Tuning a helical minibinder against a PIN domain protein

The binder covered a largely helical, acid-rich surface of a PIN domain-containing protein from Candidatus Lokiarchaeota. Glutamates and aspartates were spread across this patch, with polar side chains and an exposed tryptophan among them. All structures and changes in binding described here were computed, and none was checked by experiment.

Target sequence: MIHLVIDTNIIYSAIYNKNGIERQLLNCIIDNDEIQLFAPVIFWDEILRNLSKKLNFQEETVNSILSQFDIIEISPKQYETKIVEARSLIFHENDIPFVACALFLNAPIWSGNETHFKALDKSKKVIWFNSKRLNDFLKKATSIN

Starting binder, 74 residues: DLARAYIDFARREFAEAVRTTSDPDAAKYFIEVFESFEKEMRRKAAEGASDSELARIFREAMRLLAKEERRLRR

Predicted complex (target, then binder):
Amino acid sequence: MIHLVIDTNIIYSAIYNKNGIERQLLNCIIDNDEIQLFAPVIFWDEILRNLSKKLNFQEETVNSILSQFDIIEISPKQYETKIVEARSLIFHENDIPFVACALFLNAPIWSGNETHFKALDKSKKVIWFNSKRLNDFLKKATSIN
Amino acid sequence: DLARAYIDFARREFAEAVRTTSDPDAAKYFIEVFESFEKEMRRKAAEGASDSELARIFREAMRLLAKEERRLRR
């Protein structure tokens, strides 16, 4: 079982481009028992706030849509012991919970935000994948084509 | 209220899943997941749980529904 932490921008990319690599990867991942997606609780709070404002959807509708991606929530209580280390690895405050979650799970993080996450390549304590890197990794490590 | 909206939404979705599946073990699973979800949602709402906590309980129930539906489709 491969654990993978997912960033919010992957969901936005998948929604806005139904033929894009993010949407294709999400569909492959949810149909595959070899990979489990995870996110910190703020992932849903951020997406709910953004989509509710832009699309005027009710909360239960947004949360039902998000549940389709089979993403397991990691609580602040679970990752809190990793926050100090996560803060030392990246520059942007909003990314700390995601990096702490990845440290807690000993898992890579999937994000399209290169500006924010490229710094992880230097320390090598958390593996960062953009969608191209993730696609290449999954072709080698799993049965995903 | 928010808890009632979640329960009503989930009730419709789980009832449709039970009605449309031909697998009796899956139907039983859907009933059990919904009953456990409704009980926990009502209890947490009565305890004054935050909107975020209620949303989390709802998402877990809907995630289990979607996961089982995908398994049955294979």

The binder's first helix set Y6 and F9 against target E60. Its third helix supplied F58, R59, R63, A66 and R70, and R74 in the tail reached target D31 and D33. Every swap below was made in the binder, and each mutant was compared with the working design, the best found up to that point.

The mutant L2I+R59M greatly reduced predicted binding, and no reliable complex could be modelled. Binder L2 had only grazed target E59, whereas R59 had lain against target W44, hydrogen-bonded to N63 and formed a salt bridge with E73. Methionine cannot replace those polar interactions, making it the likelier cause.

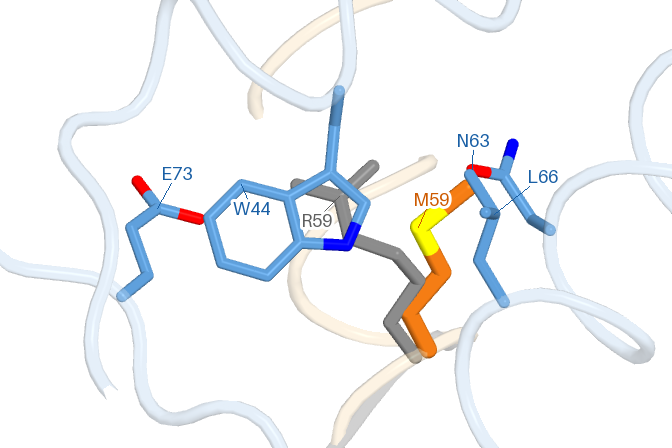
R59M overlaid on the earlier pose near target W44, N63, L66 and E73, with the old side chain gray, the new one orange and target residues blue. Dashes in these pictures mark polar contacts in a single prediction; some don't hold up in repeat predictions, and the text doesn't count them.

With F58Y+M62D, predicted binding fell sharply and the binder's placement became uncertain. Binder F58 had rested on target E60, N63 and S64, while M62 had brushed S64 and S67. Both swaps made this face more polar, and the aspartate may have been repelled by the acidic surface.

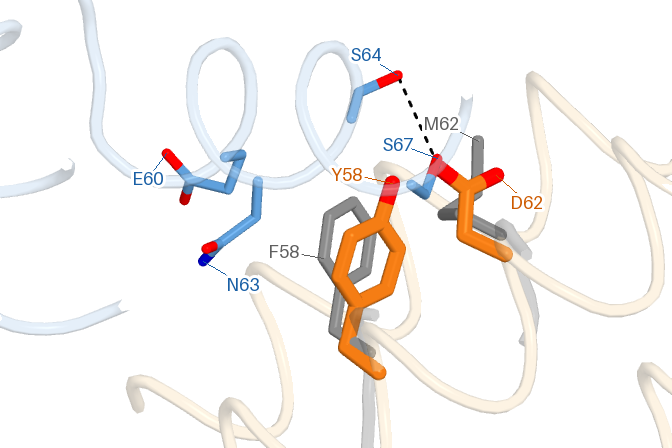
F58Y and M62D beside target E60, N63, S64 and S67.

R70M+R73A greatly reduced predicted binding, leaving no dependable model of the complex. Binder R70 had hydrogen-bonded to the backbone of target I30 and Q68 and paired with D70, whereas R73 had scarcely reached D31. Losing the well-connected R70 probably mattered more.

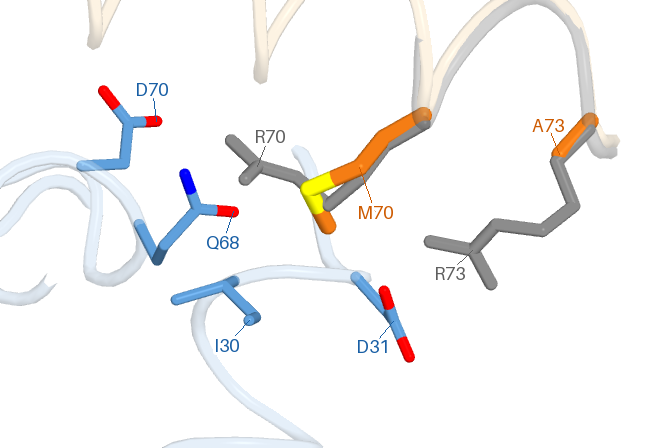
R70M and R73A overlaid on the earlier pose near target I30, D31, Q68 and D70.

For F58I+A66T, predicted binding was much reduced, with no settled docking position. The mutant removed the flat ring at binder position 58 and replaced the alanine touching target Q68. Both new residues branch at the beta carbon, which may have strained the third helix or spoiled its fit.

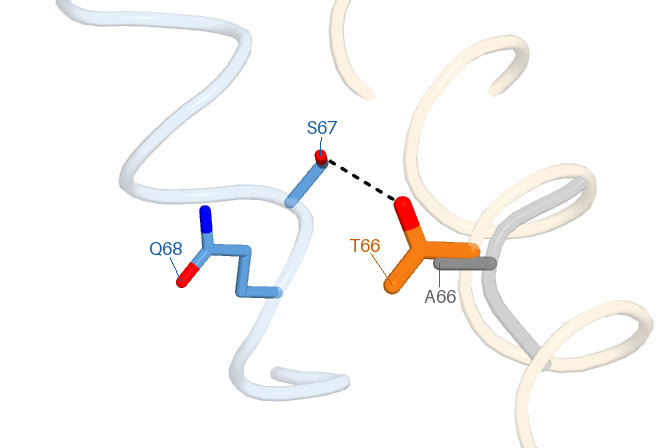
A66T beside target S67 and Q68.

The single swap A66Y greatly improved predicted binding and gave a new working design. Where alanine had touched only target Q68, tyrosine covered S67 and Q68 and hydrogen-bonded to S64. The backbone of binder R59 also gained a hydrogen bond to target S67. The ring evidently filled space that a small side chain had left unused.

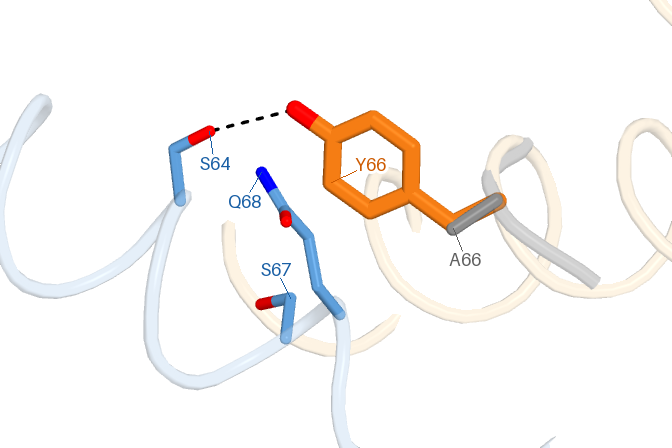
A66Y beside target S64, S67 and Q68.

R59K+R70Q strongly reduced predicted binding, and the complex could not be modelled with confidence. Lysine kept the charge at binder position 59 but lacked the broad guanidinium group that had served target W44, N63 and E73. Glutamine at 70 was shorter and could not form the salt bridge with target D70. Either loss could have been responsible.

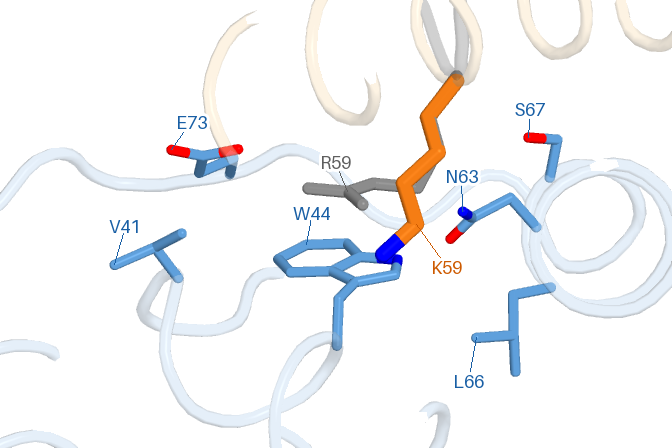
R59K overlaid on the earlier pose near target V41, W44, N63, L66, S67 and E73.

Predicted binding improved with L2K+A55G, and both swaps were kept. Binder L2 had leaned on target E59, and lysine turned that contact into a salt bridge. Position 55 still only skimmed target N63, but binder S52 gained a hydrogen bond to target D45 and binder R56 met target V41. The charge pair may explain the gain, or glycine may have let the helix settle closer.

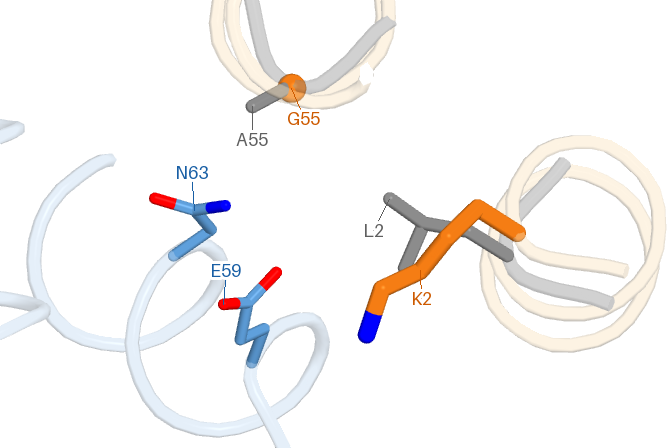
L2K and A55G beside target E59 and N63.

D8N+E38A+L65M reduced predicted binding. None of these binder positions, one in each helix, touched the target consistently before or after, so the contacts did not explain the loss.

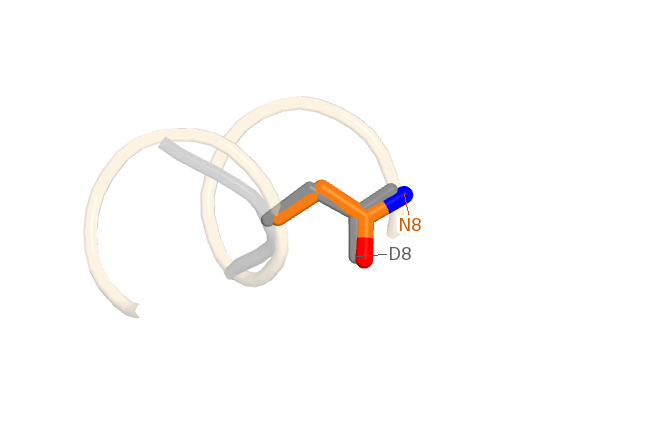
D8N, with no target residue close enough to draw.

The mutant V33G+L65M improved predicted binding and became the working design. Neither position held a lasting contact, though binder F9 gained target T61 and binder R56 lost target V41. Any effect was presumably indirect. Since L65M had now appeared in both a loss and a gain, its own contribution was unclear.

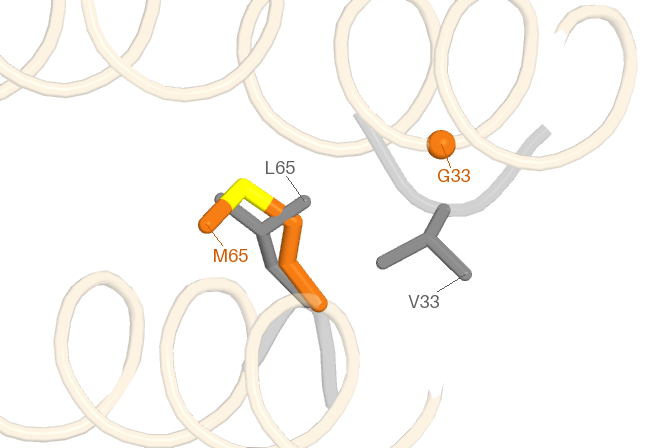
V33G and L65M, with no target residue close enough to draw.

Under G55Q+R70M, predicted binding was reduced. Binder Q55 and Y6 both gained hydrogen bonds to target E59, and binder R56 paired with target E73. However, M70 merely lay against target D31, giving up the arginine's bonds to I30, Q68 and D70. The new contacts apparently could not repay that loss.

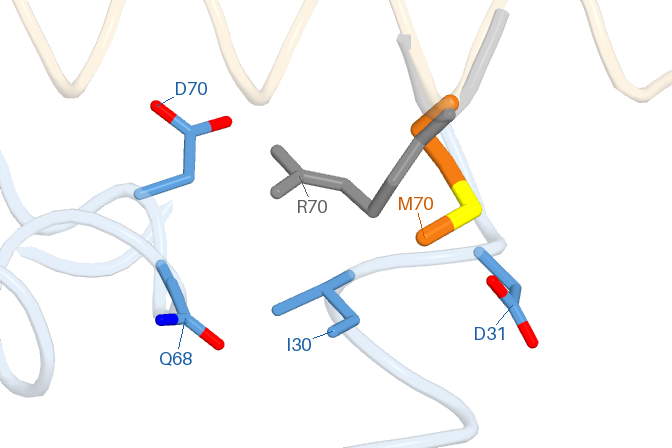
R70M beside target I30, D31, Q68 and D70.

R56L+F58Y brought a large reduction in predicted binding. Leucine at 56 pressed against target E73, offering a nonpolar group to an acid where arginine had been loosely placed. Tyrosine at 58 kept target N63 and S64 but lost E60, and binder F9 lost target S64, although binder A5 reached E60. The added hydroxyl may have disturbed the fit, but the two swaps could not be separated.

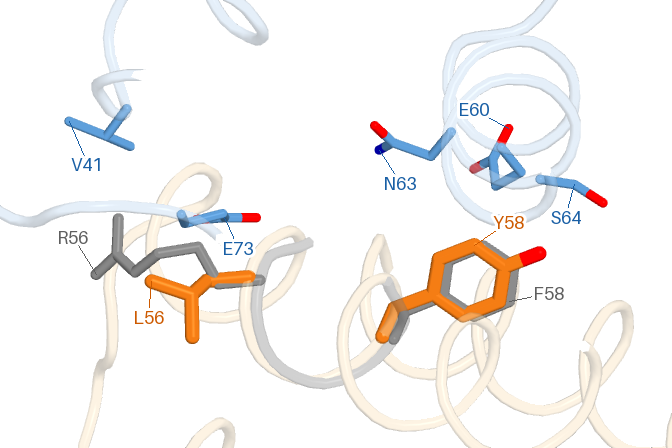
F58Y and R56L beside target V41, E60, N63, S64 and E73.

F9L+R59Y+Y66W improved predicted binding, and all three swaps were carried forward. Binder Y59 gave up the salt bridge to target E73 and the hydrogen bond to N63, but spread across W44, N63, L66 and S67 and hydrogen-bonded to the I71 backbone. Binder W66 still covered target S67 and Q68, now bonding to S67 instead of S64. The smaller L9 retained only target E60, which binder F58 left, A5 touched and K2 paired with. The broader coverage by Y59 plausibly helped, though the gain belonged to the swaps as a set.

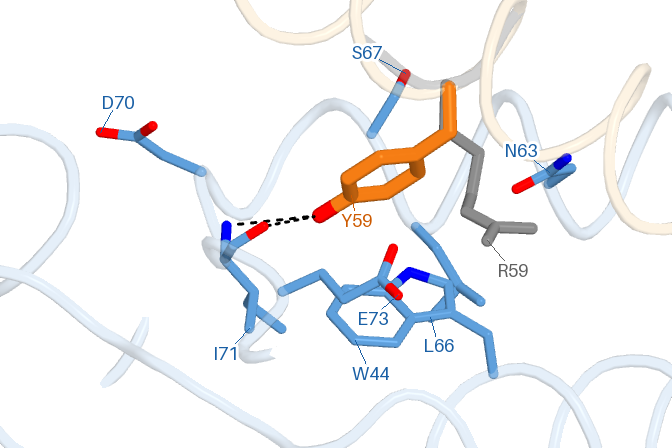
R59Y beside target W44, N63, L66, S67, D70, I71 and E73.

Predicted binding was far lower for Y59L+R63K. Binder L59 lost target W44 and the bond to the I71 backbone. Binder K63 picked up that backbone bond but abandoned the arginine's contact with target I72 and its salt bridge with D70. Binder K67 also lost its pairing with D70, and binder D51 came near the like-charged target E59. Weaker packing and poorer charge matching probably both contributed.

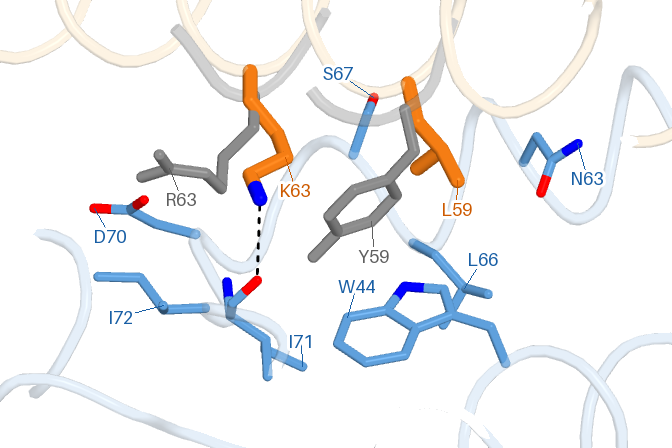
Y59L and R63K beside target W44, N63, L66, S67, D70, I71 and I72.

Y59D+R74T greatly reduced predicted binding and yielded no trustworthy bound structure. Aspartate put a short, charged group where the ring had covered target W44 and L66. Threonine could not replace the salt bridge from binder R74 to target D33. Both swaps also made the binder more negative, which likely suited this surface poorly.

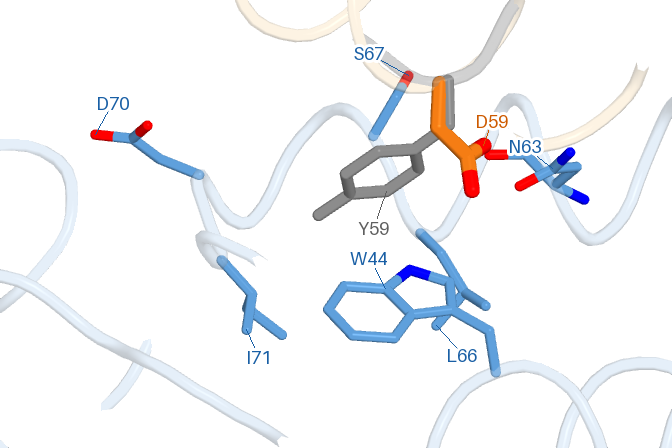
Y59D overlaid on the earlier pose near target W44, N63, L66, S67, D70 and I71.

Y59F alone reduced predicted binding. The ring still lay on target W44, L66 and S67, but the bond to the I71 backbone and the contact with N63 disappeared, and binder D51 approached target E59. Because only a hydroxyl had been removed, this mutant suggested that the hydrogen bond helped to seat the ring.

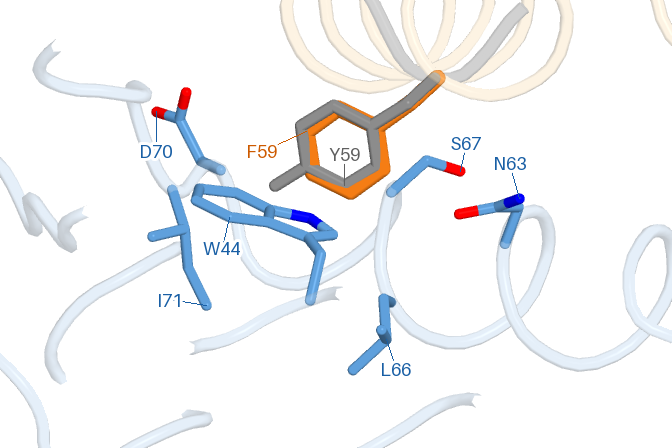
Y59F beside target W44, N63, L66, S67, D70 and I71.

With G55A+Y59R+W66F, predicted binding was reduced. Binder G55 had by then formed a backbone hydrogen bond to target N63, which alanine lost. Binder R59 recovered its bonds to target N63 and E73 but gave up L66 and I71. Binder F66 covered target S67 and Q68 but had no donor for a hydrogen bond. Any of these losses could have contributed.

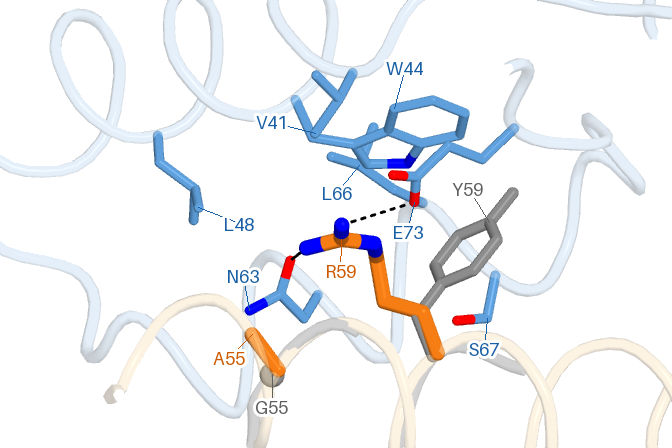
Y59R and G55A beside target V41, W44, L48, N63, L66, S67 and E73.

The best design overall was therefore the one reached with F9L+R59Y+Y66W. Relative to the start it carried L2K+F9L+V33G+A55G+R59Y+L65M+A66W. Its predicted binding was greatly improved, and its interface was modelled with confidence.

Final binder: DKARAYIDLARREFAEAVRTTSDPDAAKYFIEGFESFEKEMRRKAAEGASDSELGRIFYEAMRLMWKEERRLRR

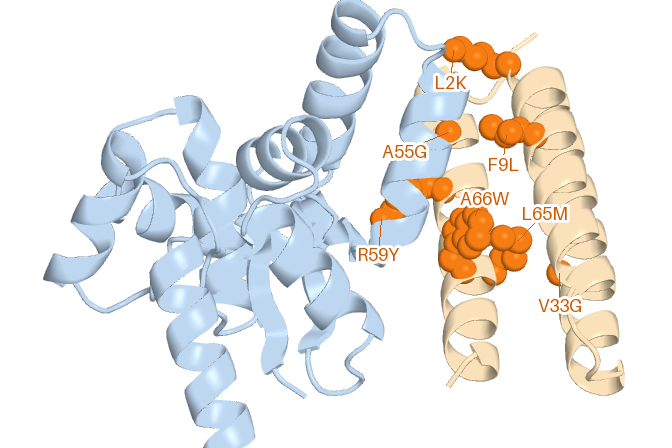
The whole final complex, with the target pale blue, the binder pale orange and side chains that differ from the start as orange spheres.

The predictions favored a binder whose third helix presented aromatic rings that could also donate hydrogen bonds. Binder position 59 did best with tyrosine, covering target W44 and L66 and bonding to the I71 backbone. Position 66 favored tyrosine or tryptophan over target S67 and Q68. These two positions had the firmest evidence, from single swaps. Alongside them, the best design had phenylalanine at 58 and glycine at 55 near target N63, with A5, Y6 and L9 from the first helix against target E60.

Around this center, the models favored positive side chains facing the target's acids: K2 for E59 and E60, R56 for E73, R63 and K67 for D70, and R74 for D33. Binder R70 both paired with target D70 and gripped the target backbone, and every mutant that replaced it fared worse. The changes to avoid, judged mostly from combined swaps, were adding acids to the binding face, removing the arginines at 56, 63, 70 or 74, replacing F58, and putting an aliphatic side chain at 59 or threonine at 66.